Substitutions in a nanobody designed against DNA topoisomerase IV

The target is DNA topoisomerase IV from Flavobacteriaceae, possibly a single domain of it.

Target sequence: MKKIILLFCAFAMASCYEAKHDCTDFKTGKFVSEVTINGVKKSTTSIRTDALVIETYEGKTDTATIRWVNDCEYILQKLHPKNMAEKQAISIRILTTLEKKYTFEFGIVGSDARQKGTATQIN

Starting nanobody, numbered sequentially along the chain: QLQLVESGGGLVQAGGSLRLSCTASGSAYLMGWFRQGPGKEREFVAVIRISNGETYYVDSVKGRFTISRDNAKNTLYLQMNSLKSEDTAVYYCAALPSPYSYYLYWGKGTRVTVSS

This is the structural model for those sequences.
Amino acid sequence: MKKIILLFCAFAMASCYEAKHDCTDFKTGKFVSEVTINGVKKSTTSIRTDALVIETYEGKTDTATIRWVNDCEYILQKLHPKNMAEKQAISIRILTTLEKKYTFEFGIVGSDARQKGTATQIN
Amino acid sequence: QLQLVESGGGLVQAGGSLRLSCTASGSAYLMGWFRQGPGKEREFVAVIRISNGETYYVDSVKGRFTISRDNAKNTLYLQMNSLKSEDTAVYYCAALPSPYSYYLYWGKGTRVTVSS
Repeated sequence: MKKIILLFCAFAMASCYEAKHDCTDFKTGKFVSEVTINGVKKSTTSIRTDALVIETYEGKTDTATIRWVNDCEYILQKLHPKNMAEKQAISIRILTTLEKKYTFEFGIVGSDARQKGTATQIN
Repeated sequence: QLQLVESGGGLVQAGGSLRLSCTASGSAYLMGWFRQGPGKEREFVAVIRISNGETYYVDSVKGRFTISRDNAKNTLYLQMNSLKSEDTAVYYCAALPSPYSYYLYWGKGTRVTVSS
């Protein structure tokens, strides 16, 4: 009976370790994100710190605050919104992770409408 | 509330060096530099995490510019080496007071002109 207990403990330890580590690996760094909006694929490069995201899209720079509400979900708020729609905060939830890549869903905070995208951490 | 005062701008020849300073009226969580060139939108240059010194740079300045801080003086620096005409801009100091802030504080800017 002692041999069965040892096998069970080893299995449980592996499961706990991997679940927490995946999302937290993406808290900071450089990223390329891709989303499809109205059938058009858009790609953005960003520098992510623990409190700010600096985004570059087609040579133009924009800045947002970032706040993690849990290990896998964060909120972006643009610092210099160009219109009323950009004043709304965006919720991002990481769905899957693999190596340097994650998939996510995003939408305006308080809205049921969600869109999906991918992000790749680069150096 | 948080006051930021830049200094050290001026006229410099291409290939030259210049050091900008920014004195803050209190401590901040993140501090950084942005710049606005003639006819351009304001762009990010560099940021530093005040507590641990971790830094981030826009690619166009990597290896030429160095951001640093003196926490005892509440002063932020930008050392600019190997300056190019493309670096001509008004440079703005910016600060995020806490990790939970939703706004940056800004200085009034200091002008840097790089001539050939």

All structures and outcomes here are computed predictions about the binding interface, not measurements.

The first mutant changes the starting nanobody's valine 47 to leucine, serine 101 to glutamate and leucine 104 to tyrosine, and it ranks lower. Leu104 originally rests against target Leu79, while Val47 and Ser101 only graze target Thr49 and Thr65, respectively. The mutant cannot be placed reliably, so the cause is unclear. The starting design remains the template, the best design so far, on which each mutant is built.

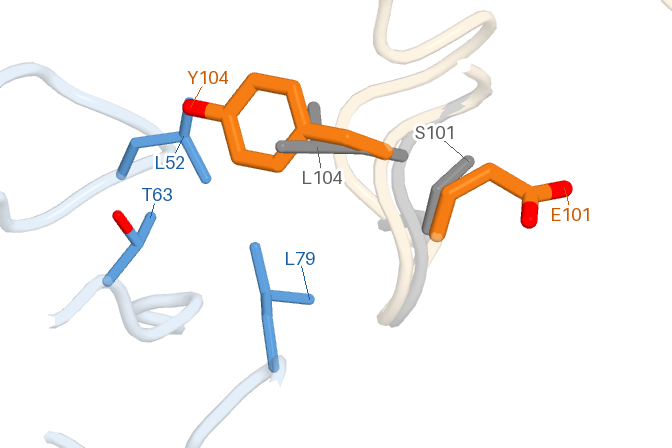
Leucine 104 to tyrosine and serine 101 to glutamate are overlaid on the template's pose, with old side chains gray, new ones orange, and target Leu52, Thr63 and Leu79 blue. In every panel, a dashed line is a polar contact in that particular model; the text counts only contacts that most of the models share.

Changing proline 99 to asparagine and tyrosine 102 to aspartate leaves the ranking about the same. Either residue at 99 just brushes target Ala51. The short Asp102 gives up the tyrosine's packing against target Gln77 and only skims Thr65 and Leu79, suggesting that this packing contributes little. Neither substitution is kept.

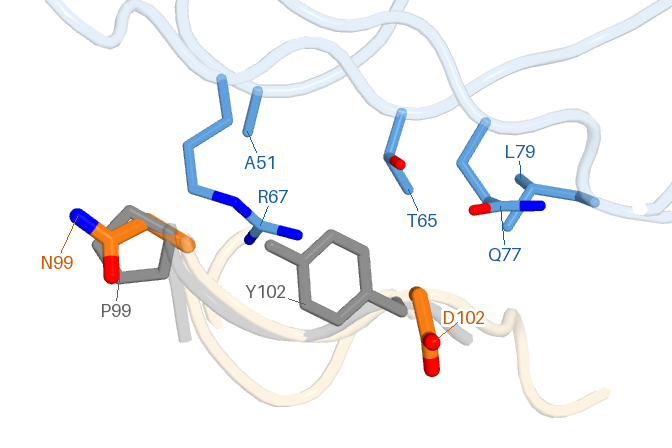
Tyrosine 102 to aspartate and proline 99 to asparagine appear with target Ala51, Thr65, Gln77 and Leu79.

Leucine 30 to threonine with arginine 49 to lysine gives a predicted loss. In the template, Leu30 lies against target Ala51 and Leu52, and Arg49 forms a salt bridge with target Asp50. Threonine offers less nonpolar surface and lysine presents its charge differently, but the mutant's placement is too uncertain to show whether either matters.

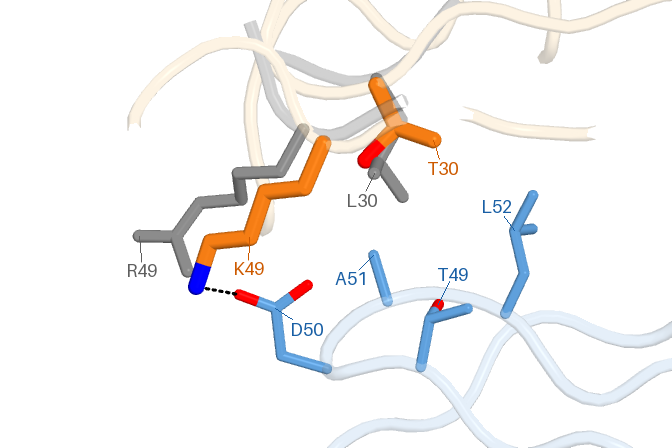
Leucine 30 to threonine and arginine 49 to lysine appear with target Thr49 through Leu52.

With tyrosine 56 to phenylalanine and leucine 104 to isoleucine, the modelled interaction gets weaker. The template's Tyr56 sits against target Ile47 and Thr49, and its Leu104 against target Leu79. Removing a hydroxyl and moving a branch point are conservative changes, yet together they leave no dependable model of the complex.

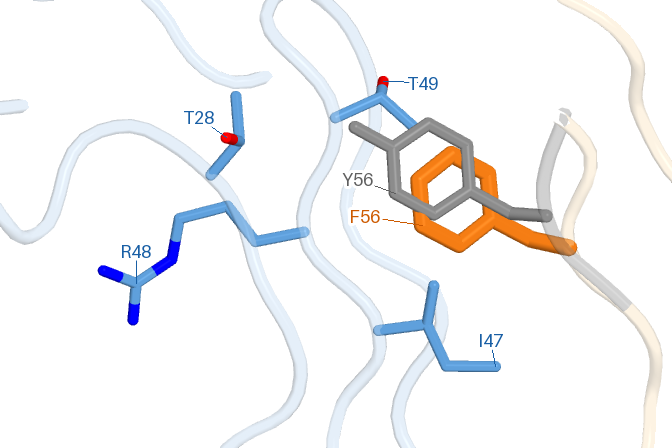
Tyrosine 56 to phenylalanine is shown with target Thr28, Ile47, Arg48 and Thr49.

Tyrosine 29 to arginine with leucine 30 to glutamate gives a large predicted gain and becomes the template. Arg29 only grazes target Asp50, to which the tyrosine was hydrogen bonded. Glu30, however, trades the leucine's contact with target Leu52 for hydrogen bonds to Thr49 and the backbone of Asp50 and Ala51. A carboxylate suits a loop's hydroxyl and backbone amides, which may outweigh repulsion from Asp50, although this mutant does not separate the two substitutions.

The nanobody also shifts. Its Phe34 now meets target Leu52 and Leu79, and its Phe44 leaves target Ile47 and gains Leu52. Its Glu41 stops packing against target Lys60, and its Asp59 loses a salt bridge to target Lys30.

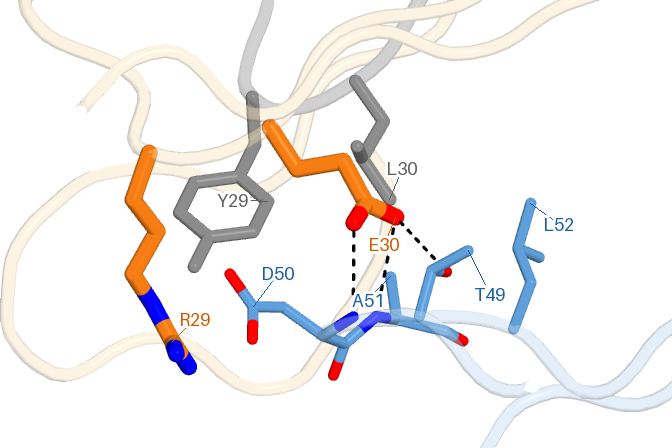
Leucine 30 to glutamate and tyrosine 29 to arginine appear with target Thr49 through Leu52.

A mutant with leucine 104 to tryptophan alone is predicted to bind far more weakly. In the shifted template, Leu104 contacts target Ala51. The large indole may not fit there, though no trustworthy placement emerges to confirm this.

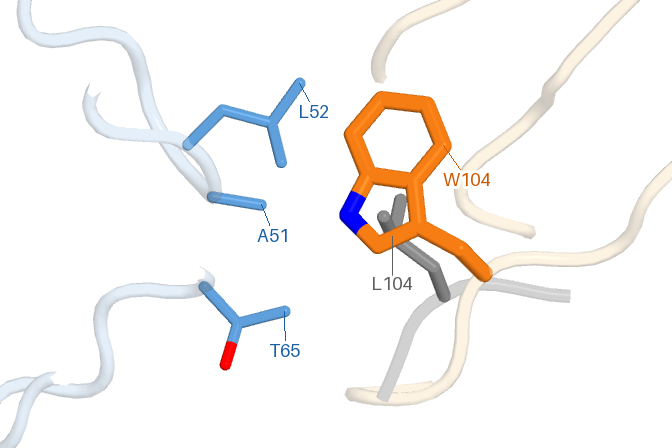
Leucine 104 to tryptophan is shown with target Ala51, Leu52 and Thr65.

Combining glutamate 30 to aspartate, arginine 49 to proline and leucine 96 to isoleucine lowers the ranking. Asp30 keeps the loop hydrogen bonds and adds one to the backbone of target Leu52, while residue 96 exchanges target Asp50 for Leu52. Pro49 cannot keep the salt bridge to target Asp50, though nanobody Ile50 and Ser51 gain hydrogen bonds to that residue. Nanobody Phe34 and Phe44 lose their recently gained contacts, so the added polar bonds may not repay the lost packing.

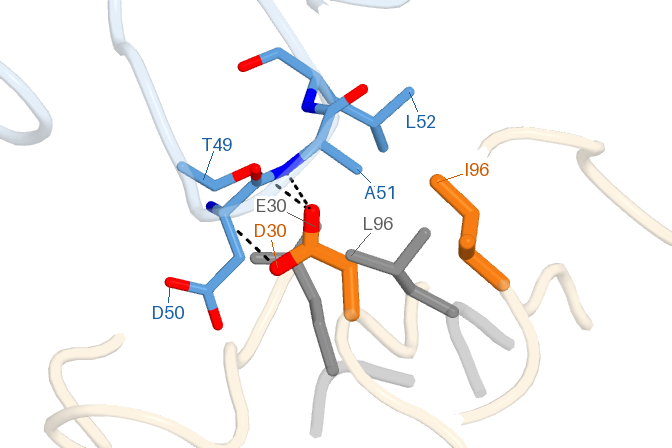
Glutamate 30 to aspartate and leucine 96 to isoleucine appear with target Thr49 through Leu52.

Proline 97 to serine with serine 98 to valine brings a large predicted loss. Neither position touches the target consistently, before or after, so contacts do not explain it. Proline restricts the backbone, and an altered shape of the nanobody's third binding loop is one possibility.

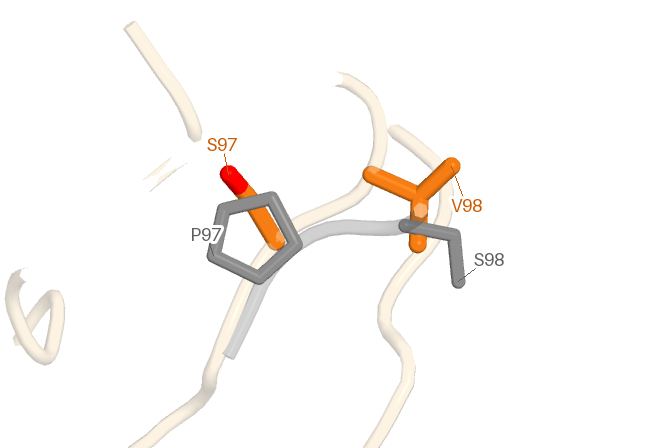
Proline 97 to serine and serine 98 to valine are shown with no target residue close enough to draw.

Changing arginine 29 to threonine makes the modelled interaction much weaker. Arg29 barely reaches target Asp50, yet the threonine mutant finds no convincing position on the target. The arginine's length or positive charge may help beside the two neighbouring acids, nanobody Glu30 and target Asp50.

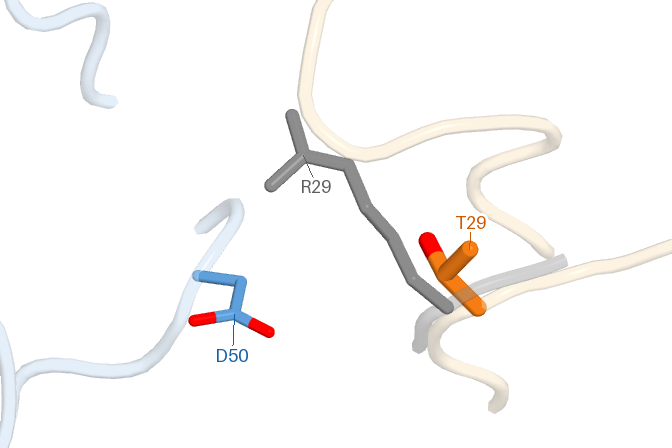
Arginine 29 to threonine is shown with target Asp50.

The mutant carrying isoleucine 50 to tryptophan and proline 97 to serine ranks far lower. Neither original residue has a lasting target contact, and the new complex is too uncertain to interpret. Both mutants with Ser97 fare poorly, but each has a second substitution that could be responsible.

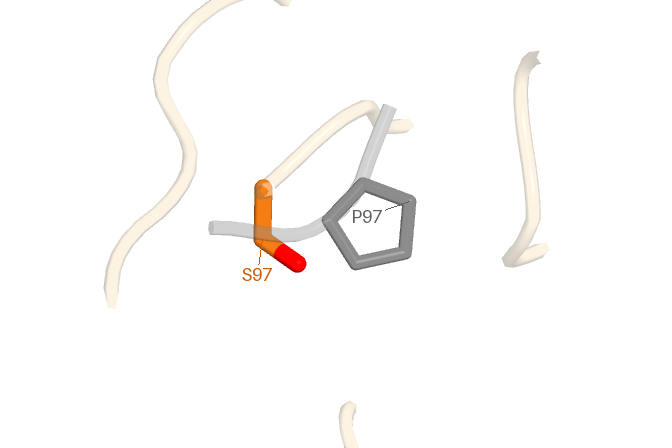
Proline 97 to serine is shown with no target residue within drawing range.

Glutamate 30 to lysine with leucine 96 to isoleucine causes a large predicted loss. Both template residues lie against target Asp50 and Ala51. Lysine cannot accept the hydrogen bonds that glutamate takes from this loop, which may matter more than attraction to Asp50. The second substitution and an unreliable model keep that reading tentative.

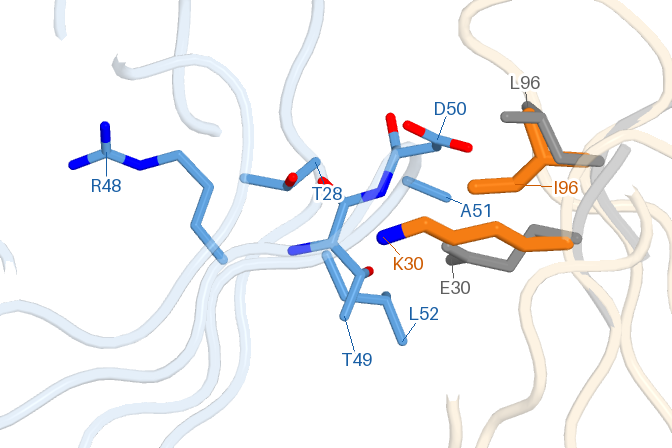
Glutamate 30 to lysine and leucine 96 to isoleucine are overlaid on the template's pose near target Thr49 through Leu52.

Tyrosine 102 to histidine makes no appreciable difference to the ranking and is not kept. Since the shift, Tyr102 leans on target Arg67, and the smaller histidine ring does the same, apparently about as well.

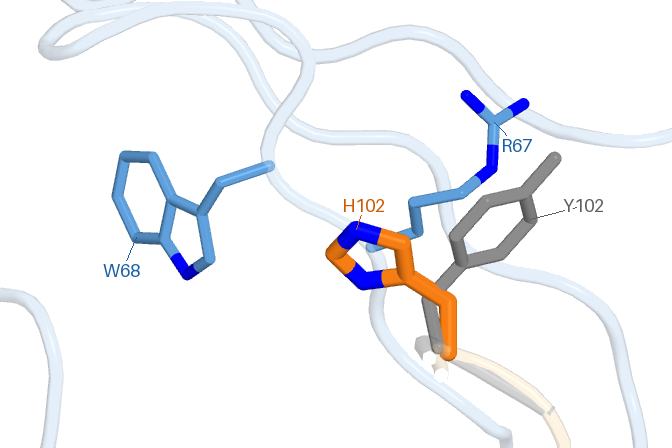
Tyrosine 102 to histidine is shown with target Arg67 and Trp68.

With valine 47 to tyrosine and tyrosine 102 to tryptophan, the nanobody is predicted to bind much more weakly. The template's Val47 lightly touches target Thr49, and its Tyr102 rests on target Arg67. Both substitutions add bulk, so crowding is plausible, but the mutant's placement is unresolved.

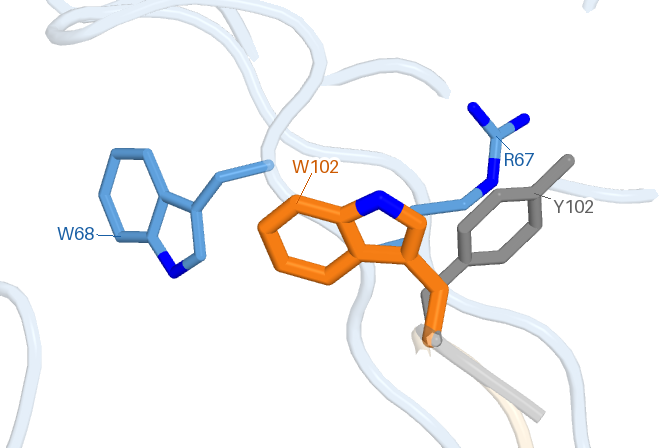
Tyrosine 102 to tryptophan is shown with target Arg67 and Trp68.

Together, arginine 49 to isoleucine, glutamate 54 to isoleucine and tyrosine 103 to lysine rank higher, and all three enter the template. Residue 49 gives up its salt bridge with target Asp50 and settles against Thr49, whose methyl group may suit isoleucine. Nanobody Phe44 loses target Leu52, and positions 54 and 103 have no consistent contact before or after. The contacts do not reveal the source of the gain, but the salt bridge appears dispensable here.

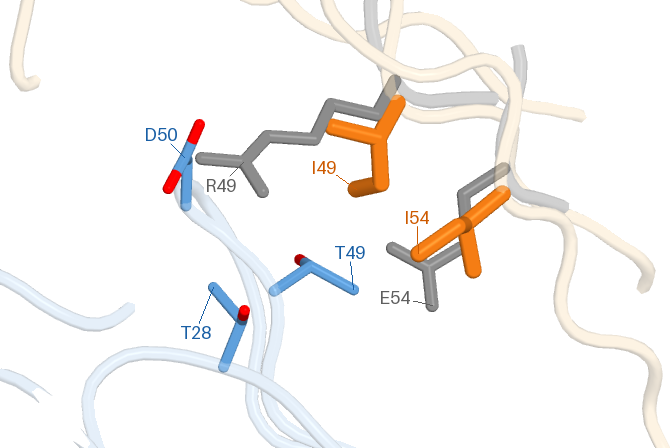
Arginine 49 to isoleucine and glutamate 54 to isoleucine appear with target Thr28, Thr49 and Asp50.

Tyrosine 102 to aspartate, now on its own, gives a predicted loss. The ring's packing against target Arg67 dwindles to a glancing touch, and opposite charge apparently does not compensate. The same substitution was part of a neutral pair before the nanobody shifted, so its effect may depend on the surroundings.

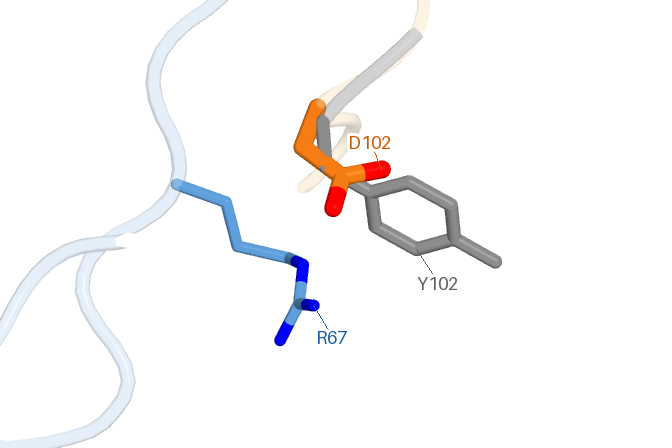
Tyrosine 102 to aspartate is shown with target Arg67.

Changing leucine 96 to alanine makes the modelled interaction stronger, and this mutant becomes the template. Leu96 presses on target Asp50 and Ala51, whereas Ala96 just brushes Ala51. Lost contact does not itself explain a gain, but the smaller side chain may let this target loop sit more comfortably against the nanobody.

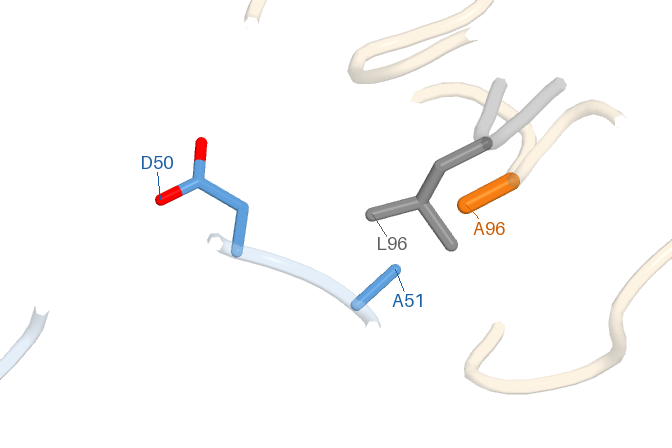
Leucine 96 to alanine is shown with target Asp50 and Ala51.

Reverting arginine 29 to tyrosine ranks far lower. In this template, Arg29 hydrogen bonds to the backbone of target Asp50 and lies against Ala51, while tyrosine merely rests on Asp50. Target Thr49 also loses nanobody Tyr56 and gains Val47. Along with the threonine mutant, this suggests that arginine's reach and polar tip matter here.

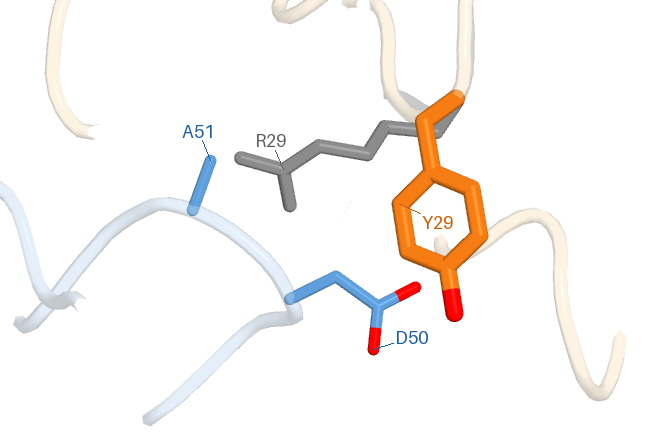
Arginine 29 to tyrosine is shown with target Asp50 and Ala51.

Alanine 28 to threonine, glutamate 30 to leucine and tyrosine 102 to glutamate together produce a large predicted loss. Position 28 has no stable contact either way, and Glu102 adds a salt bridge to target Arg67 while still packing against it. Leu30 touches target Thr49, Ala51 and Leu52 but forfeits the loop hydrogen bonds, a likely cost that this combination cannot isolate.

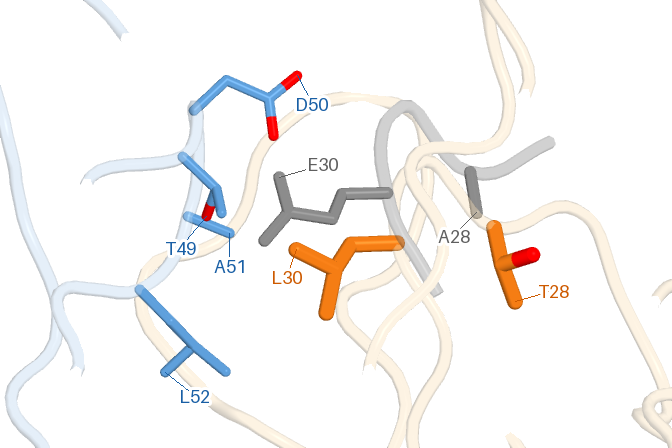
Glutamate 30 to leucine and alanine 28 to threonine appear with target Thr49 through Leu52.

With glutamate 30 to aspartate, tyrosine 102 to histidine and leucine 104 to tryptophan, the modelled interaction gets much weaker. Asp30 retains the loop hydrogen bonds, and His102 adds others to target Thr65, Arg67 and Gln77. Target Asp50 gains a salt bridge from nanobody Arg29 and a hydrogen bond from Ser51. However, residue 104 leaves target Thr65 and Leu79 for Leu52, nanobody Phe34 loses target Leu79, and nanobody Tyr56 loses target Thr49. Extra polar bonds again seem unable to offset disrupted packing, consistent with the loss from Trp104 alone.

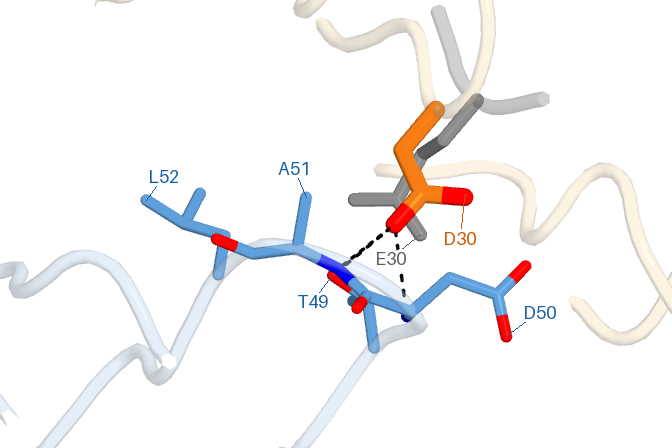
Glutamate 30 to aspartate is shown with target Thr49 through Leu52.

The best design overall is the template established by leucine 96 to alanine. It also carries tyrosine 29 to arginine, leucine 30 to glutamate, arginine 49 to isoleucine, glutamate 54 to isoleucine and tyrosine 103 to lysine. It ranks far above the start, and its interface is predicted with confidence.

Final nanobody: QLQLVESGGGLVQAGGSLRLSCTASGSAREMGWFRQGPGKEREFVAVIIISNGITYYVDSVKGRFTISRDNAKNTLYLQMNSLKSEDTAVYYCAAAPSPYSYKLYWGKGTRVTVSS

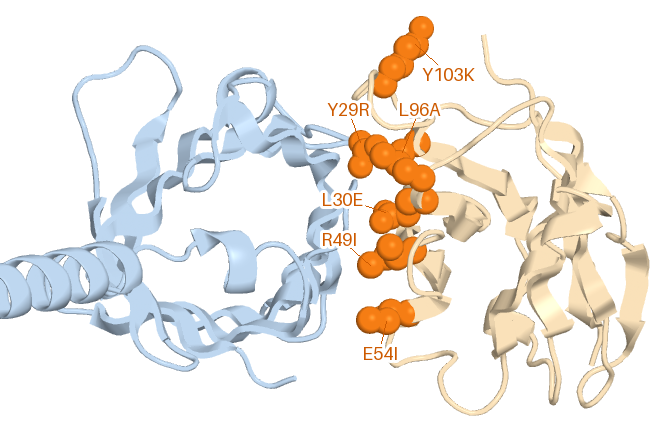
The final complex shows the target in pale blue and the nanobody in pale orange, with side chains that differ from the start as orange spheres.

Against this target, the predictions favor a polar grip on the loop from Thr49 to Ala51. Nanobody Glu30 hydrogen bonds to the loop's threonine and backbone despite the nearby Asp50, and Arg29 adds a backbone bond. Threonine or tyrosine at 29 ranks far lower, and every combination that replaces Glu30 loses ground. Nearby, the models prefer alanine to leucine at nanobody position 96, while Ile49 is supported only together with Ile54 and Lys103.

They also favor preserving the surrounding packing: nanobody Phe34 on target Leu52, Thr63 and Leu79, Phe44 on target Ile54, Tyr56 on target Ile47 and Thr49, and Leu104 and Trp106 on target Leu79. At 102, a tyrosine or histidine ring suits target Arg67 better than aspartate does. The predictions argue against tryptophan at 104, changing Pro97 and Ser98 together, and accepting extra hydrogen bonds or salt bridges at the expense of that packing.